# Mutational analysis of a nanobody against an archaeal RelE/ParE family toxin

The target was an archaeal RelE/ParE family toxin from a type II toxin-antitoxin system.

Target sequence: MELVFAEHAQKELADLPPSTQALFLAHLEKIEERPQKKHMRHGIPCHVEKVTRQARIIYNTNGDRVIILHCFATHKEYEKWYNSYR

Starting nanobody, numbered sequentially along the chain: QWQLVESGGGLVQAGGSLRLSCTASGFTVSDFYTGWYRQTAGNEREWVAFILIRGGHIYADSVKGRFTISRDNAKNTVYLQMNSLKPEDTAVYYCAALDPSLPSKSWGQGTPVTVSS

Here is the predicted structure of the unmutated complex.
């Protein structure tokens, strides 16, 4: 799979603390090798990867590409996005 | 005990190329997520490219297609080949090695790159 970042997702990743960036990179590698098949609940056309109790990666797949949509450091940021989508 | 040493920076005209090297000592580079950040005066460091432990690559959108990251495990070294350089690429480039199980990471001292128009 090829990882492709939305522009804002690149900045979200870059703004993370270094130890959190490392955790995100480990999970990005997992997604690249074996992306999830199941979308999020409530018809949201995305996948979620739990990085920590608080941190989330939002992504989708398109052919042989994985499109990284968000790198949320906190559950609060994730919830704001999730609720705005519903 | 463990160190990262960057080299290869310098002055180059726009459209030119440079190859940066990052040599690790005290640890094996392929056990870490290794990559490059850059920092311009007055700005935060931005990531540029990372090589994943299993060999995948990720790039910032601004450098994709122009920069190539690679790893030579025998030399314990990560490279950044920078082609089609632009004045906007002017920065101090830092190598980093990251591990999810460690609270901190290693940075090198940085290697300055200046791209003149």
């Amino acid at each position: 799979m090829e990882l492709v970042f939305a522009e804002h997702a690149q900045k979200e990743l870059a703004d993370l603390p270094p130890s959190t960036q490392a955790l995100f990179l480990a999970h990005l590698e997992k997604i690249e090798e074996r992306p999830q098949k199941k979308h999020m609940r409530h018809g949201i056309p995305c996948h979620v990867e739990k990085v920590t109790r608080q941190a989330r990666i939002i992504y989708n797949t398109n052919g042989d590409r994985v499109i990284i949509l968000h790198c949320f450091a906190t559950h609060k940021e994730y919830e704001k996005w999730y609720n705005s989508y519903r | 005990q463990w160190q990262l040493v960057e080299s290869g920076g310098g002055l180059v005209q726009a459209g030119g190329s440079l190859r940066l090297s990052c040599t690790a000592s005290g640890f094996t580079v392929s056990d870490f997520y290794t990559g490059w950040y850059r920092q311009t005066a007055g700005n935060e460091r931005e990531w540029v490219a990372f090589i994943l432990i299993r060999g995948g690559h990720i790039y910032a959108d601004s450098v994709k297609g122009r920069f190539t990251i690679s790893r030579d495990n025998a030399k314990n070294t990560v490279y950044l080949q920078m082609n089609s350089l632009k004045p906007e690429d002017t920065a101090v480039y830092y190598c980093a090695a990251l591990d999810p199980s460690l609270p901190s990471k290693s940075w090198g001292q940085g290697t300055p790159v200046t791209v003149s128009s």

All structures and effects on binding were inferred from computed models of the complex, and none was measured.

## 1. L98I

Binder L98, in CDR3, rested against target A22. Upon mutation to isoleucine, the complex was predicted to form about as readily, and the parent sequence was kept. I98 still touched A22. Binder H57 gained backbone hydrogen bonding to target L3, and Y59 to L3 and F5. These gains may have been offset as binder Y33 lost contact with target A26, and P100 with A22 and L23.

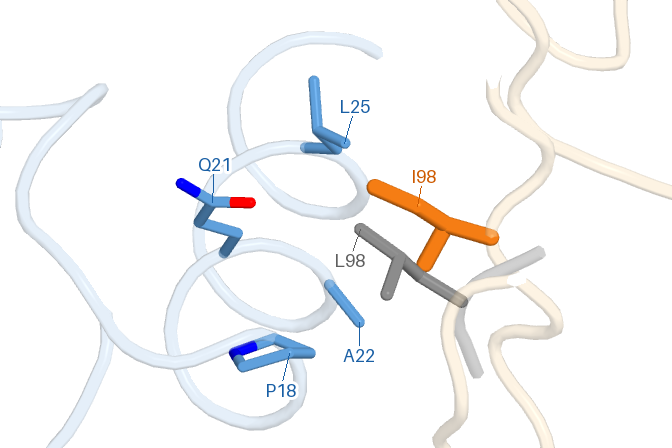
L98I is shown with the old side chain in gray, the new one in orange, and target P18, Q21, A22 and L25 in blue. Dashes in these pictures mark polar contacts in a single prediction; the text counts only contacts that most of the models share.

## 2. I58F

Binder I58, in CDR2, lay against the target strand residues L3 and F5. Predicted affinity for I58F was improved, and the variant became the parent sequence. F58 kept those contacts and reached the target's helical L13 and L25. Binder L52 also met target L25, and binder R54 gained a salt bridge to target E29. The larger ring probably spanned the hydrophobic surface between strand and helices more fully.

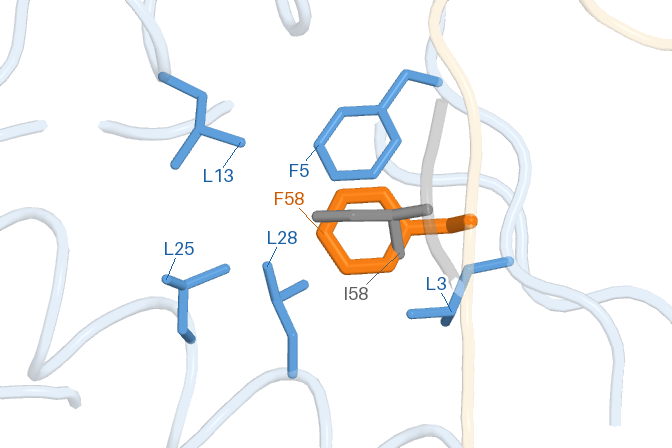
I58F is shown with target L3, F5, L13, L25 and L28.

## 3. P103L

Binder P103, in CDR3, only grazed target P18 and S19. In the modelled complex, P103L was an affinity-reducing change and was set aside. L103 settled against target S19 and L23, but binder P100 lost target A22 and L23, and binder L52 lost target L25. The new packing apparently came at the expense of more useful contacts.

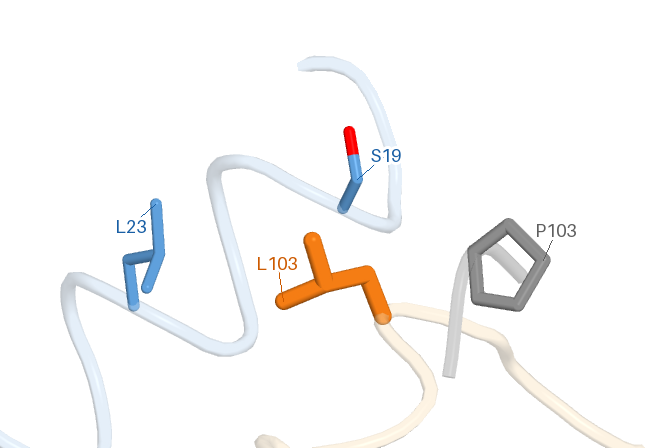
P103L is shown with target S19 and L23, with the old binder superimposed on the new pose.

## 4. L52M

Binder L52, in CDR2, sat against L25 and E29 on a target helix. Upon mutation to methionine, the complex was predicted to form far less readily, so leucine stayed. No reliable binding geometry emerged, leaving no contacts to interpret. A flexible, unbranched chain may have fitted this surface poorly despite being hydrophobic.

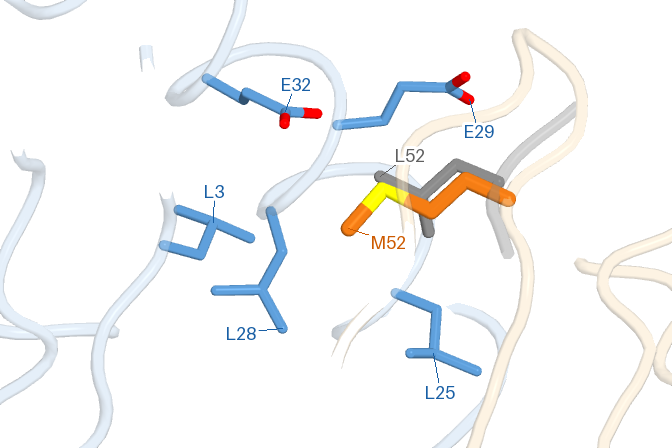
L52M is shown with target L3, L25, L28, E29 and E32.

## 5. P100W

Binder P100, in CDR3, contacted target A22 and L23. Predicted affinity for P100W was compromised, and proline was retained. W100 touched L23 but no longer A22, suggesting that the bulky indole could not sit as closely against the helix as the compact proline ring.

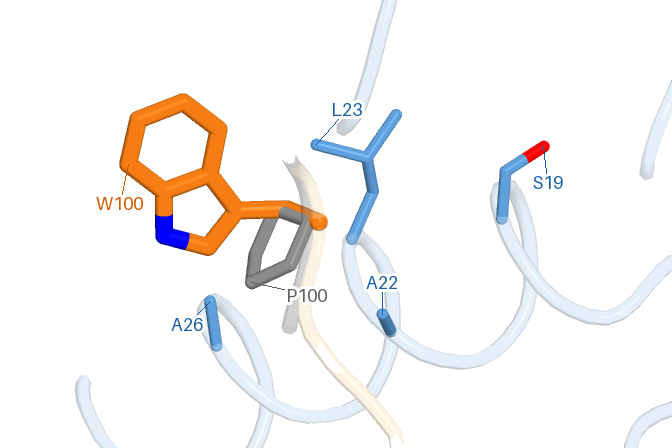
P100W is shown with target S19, A22, L23 and A26.

## 6. L98I

L98I recurred in the parent sequence carrying F58, where binder L98 touched target Q21 and A22. Here it was modelled as an affinity-reducing change and was not kept. I98 retained only A22. Binder P103 gained packing against target S19, but binder Y37 lost its hydrogen bond to target Q21, and P100 parted from A22 and L23. Branching nearer the backbone may have shifted CDR3, since P100 lost its packing in both L98I rounds, this time without new backbone bonds to compensate.

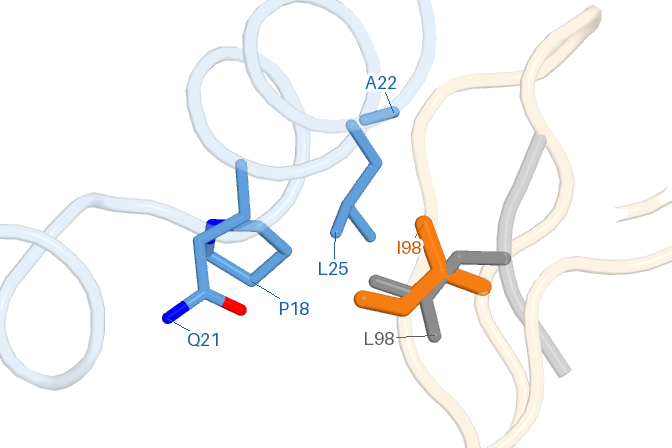
L98I is shown with target P18, Q21, A22 and L25.

## 7. L98R

This round placed arginine where binder L98 met target Q21 and A22. Upon L98R, the complex was predicted to form far less readily, and leucine remained. The binder could not be placed with confidence. A long, charged side chain was probably ill suited to this uncharged patch.

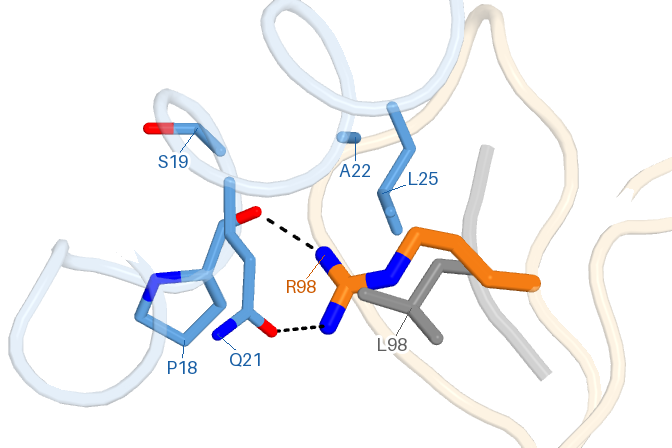
L98R is shown with target P18, S19, Q21, A22 and L25.

## 8. S104D

Binder S104, in CDR3, made only glancing contact with target P18. Computed affinity for S104D was improved, and the mutation joined I58F in the parent sequence. D104 remained just as peripheral, so the contacts did not explain the gain.

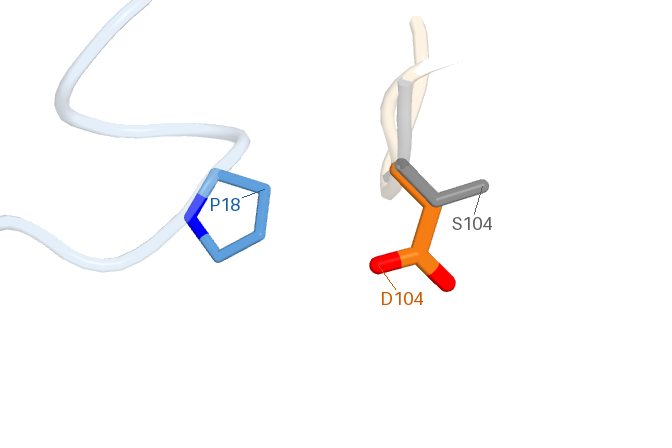
S104D is shown with target P18.

## 9. G56M

Binder G56, in CDR2, scarcely reached target E32. G56M was predicted to be a strongly affinity-reducing change and was discarded. The model gave no dependable arrangement of the complex. The loop may require glycine's backbone freedom, or may lack room for a long side chain.

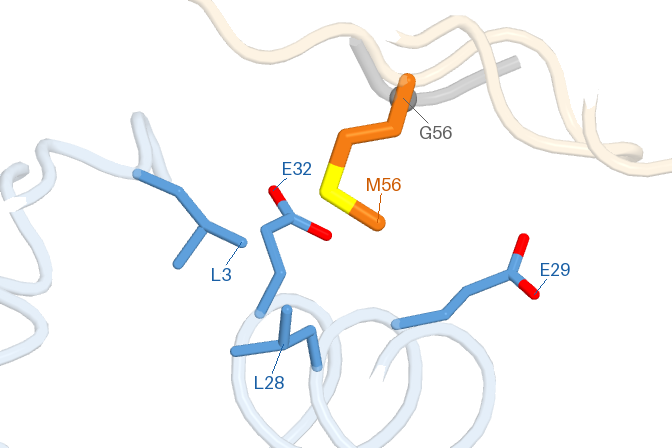
G56M is shown with target L3, L28, E29 and E32.

## 10. R54Y

Binder R54, in CDR2, lay against target E29 and E33, formed salt bridges with both, and hydrogen-bonded to E29 through its backbone. Upon mutation to tyrosine, the complex was predicted to form far less readily, so arginine stayed. The variant's binding mode was uncertain, but losing the positive charge beside these glutamates was a plausible cause.

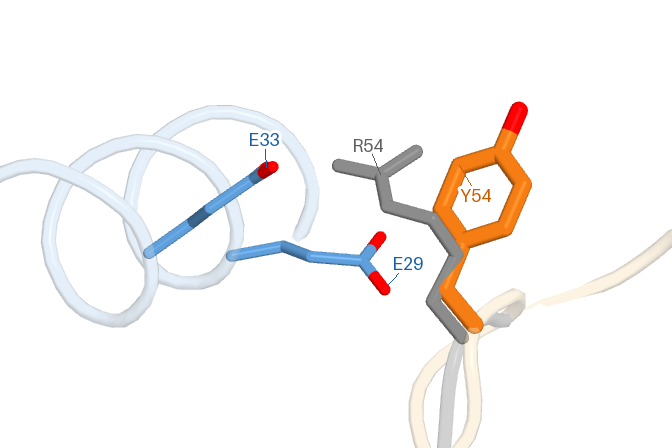
R54Y is shown with target E29 and E33.

## 11. R54L

Leucine next replaced binder R54, the charged partner of target E29 and E33. Predicted affinity for R54L was severely compromised, and the parent sequence stood. L54 preserved the backbone hydrogen bond and packing with E29 but lost the salt bridges and the packing with E33. This suggested that arginine's charge and reach mattered beyond its backbone bond.

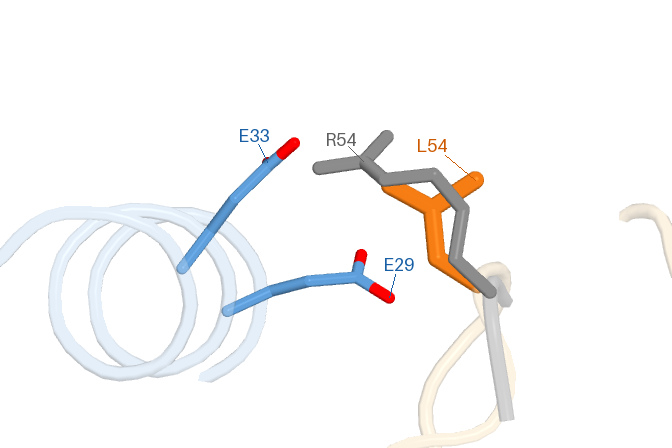
R54L is shown with target E29 and E33.

## 12. P103T

Threonine replaced binder P103 at the fringe of target P18 and S19. In the modelled complex, this was an affinity-reducing change and was not adopted. T103 made similarly faint contact, while packing between binder F58 and target L28 was lost. As leucine had also fared worse here, proline may have served mainly to shape the loop.

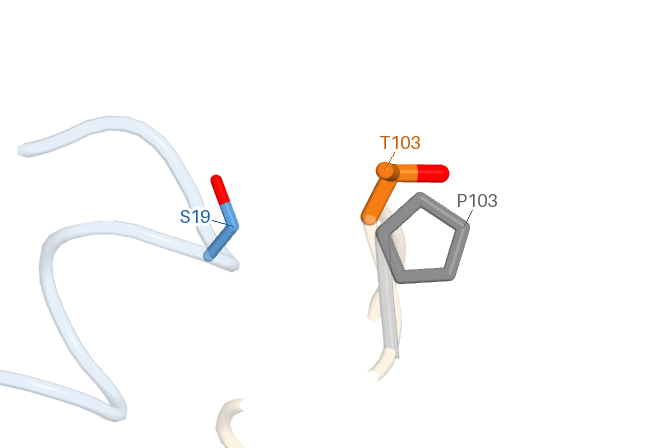
P103T is shown with target S19.

## 13. L52F

Phenylalanine replaced binder L52, which rested on target L25 and E29. Upon L52F, the complex was predicted to form far more readily, and the mutation entered the parent sequence. F52 kept those contacts and added target L3, L28 and E32, although binder F58 gave up L28. The broad, rigid ring probably filled space between the target's helix and strand that leucine had left open.

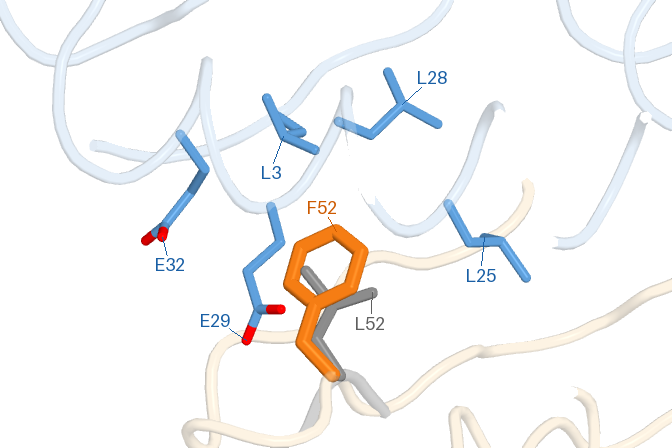
L52F is shown with target L3, L25, L28, E29 and E32.

## 14. R54S

With F52 in place, binder R54 still formed salt bridges to target E29 and E33. Expected affinity for R54S was compromised, and arginine was retained. S54 kept the backbone bond and packing with E29, and its hydroxyl hydrogen-bonded to both glutamates. These bonds may have partly replaced the salt bridges, although the milder loss than with tyrosine or leucine could also have reflected the different parent sequence.

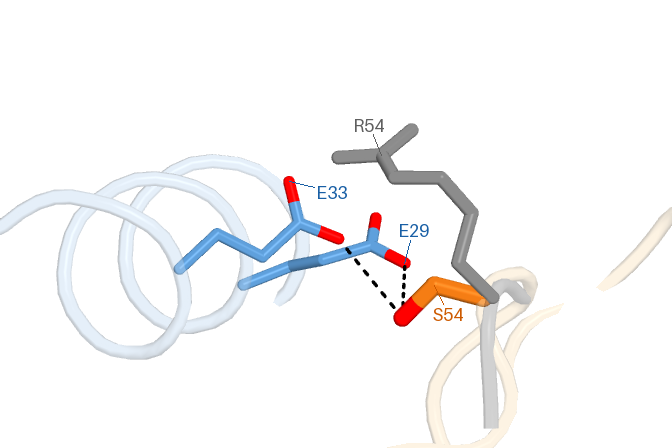
R54S is shown with target E29 and E33.

## 15. F52I

Binder F52 contacted target L3, L25, L28, E29 and E32. F52I was computed to be a strongly affinity-reducing change and was rejected. No trustworthy placement of the binder was obtained. Since leucine had supported a defined complex, isoleucine's branching next to the backbone may have compounded the loss of the ring.

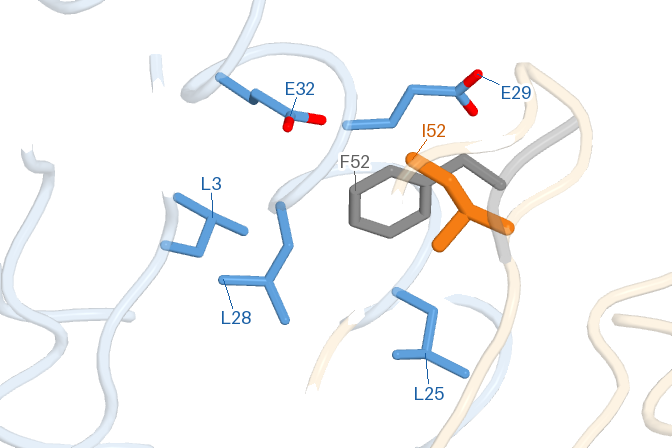
F52I is shown with target L3, L25, L28, E29 and E32.

## 16. F52N

Asparagine replaced binder F52, whose ring lay among target L3, L25, L28, E29 and E32. Upon F52N, the complex was predicted to form far less readily, and phenylalanine was kept. The geometry was too uncertain to assign contacts. A small polar amide would probably cover the target's leucines poorly and be costly to bury.

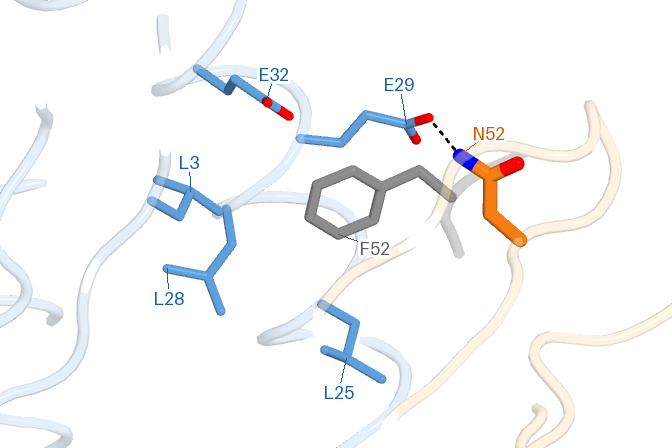
F52N is shown with target L3, L25, L28, E29 and E32.

## Interface preferences

The best design carried L52F/I58F/S104D, ranked far above the starting nanobody in predicted binding, and had a confidently modelled interface.

Final sequence: QWQLVESGGGLVQAGGSLRLSCTASGFTVSDFYTGWYRQTAGNEREWVAFIFIRGGHFYADSVKGRFTISRDNAKNTVYLQMNSLKPEDTAVYYCAALDPSLPDKSWGQGTPVTVSS

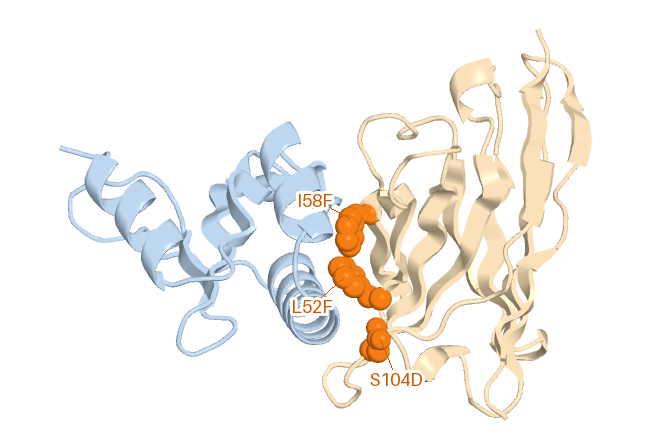
The final complex is shown with the target in pale blue, the binder in pale orange and the L52F/I58F/S104D side chains as orange spheres.

The predictions favored phenylalanine at binder positions 52 and 58, together covering target L3, F5, L13, L25 and L28, and arginine at 54, paired with target E29 and E33. In CDR3 they favored L98 and P100 against target Q21, A22 and L23, proline at 103 and, for unexplained reasons, aspartate at 104.

Other binder positions supported the modelled interface but were never varied. Aromatic Y33 and F50 covered target L25, and W47 lay against target F5, Q10, L13 and A14. Binder Y33 and the I53 backbone hydrogen-bonded to target E29, Y37 and K105 to Q21, and the D61 backbone to Q10, while binder K64 paired with target E2.

The predictions disfavored methionine, isoleucine or asparagine at binder position 52, uncharged replacements at 54, methionine at 56, arginine at 98 and, once F58 was present, isoleucine at 98. The tested replacements of the CDR3 prolines were also unfavorable. Overall, they favored aromatic rings fitted to the target's hydrophobic patch and a positive charge at its acidic edge, with G56, P100 and P103 left intact.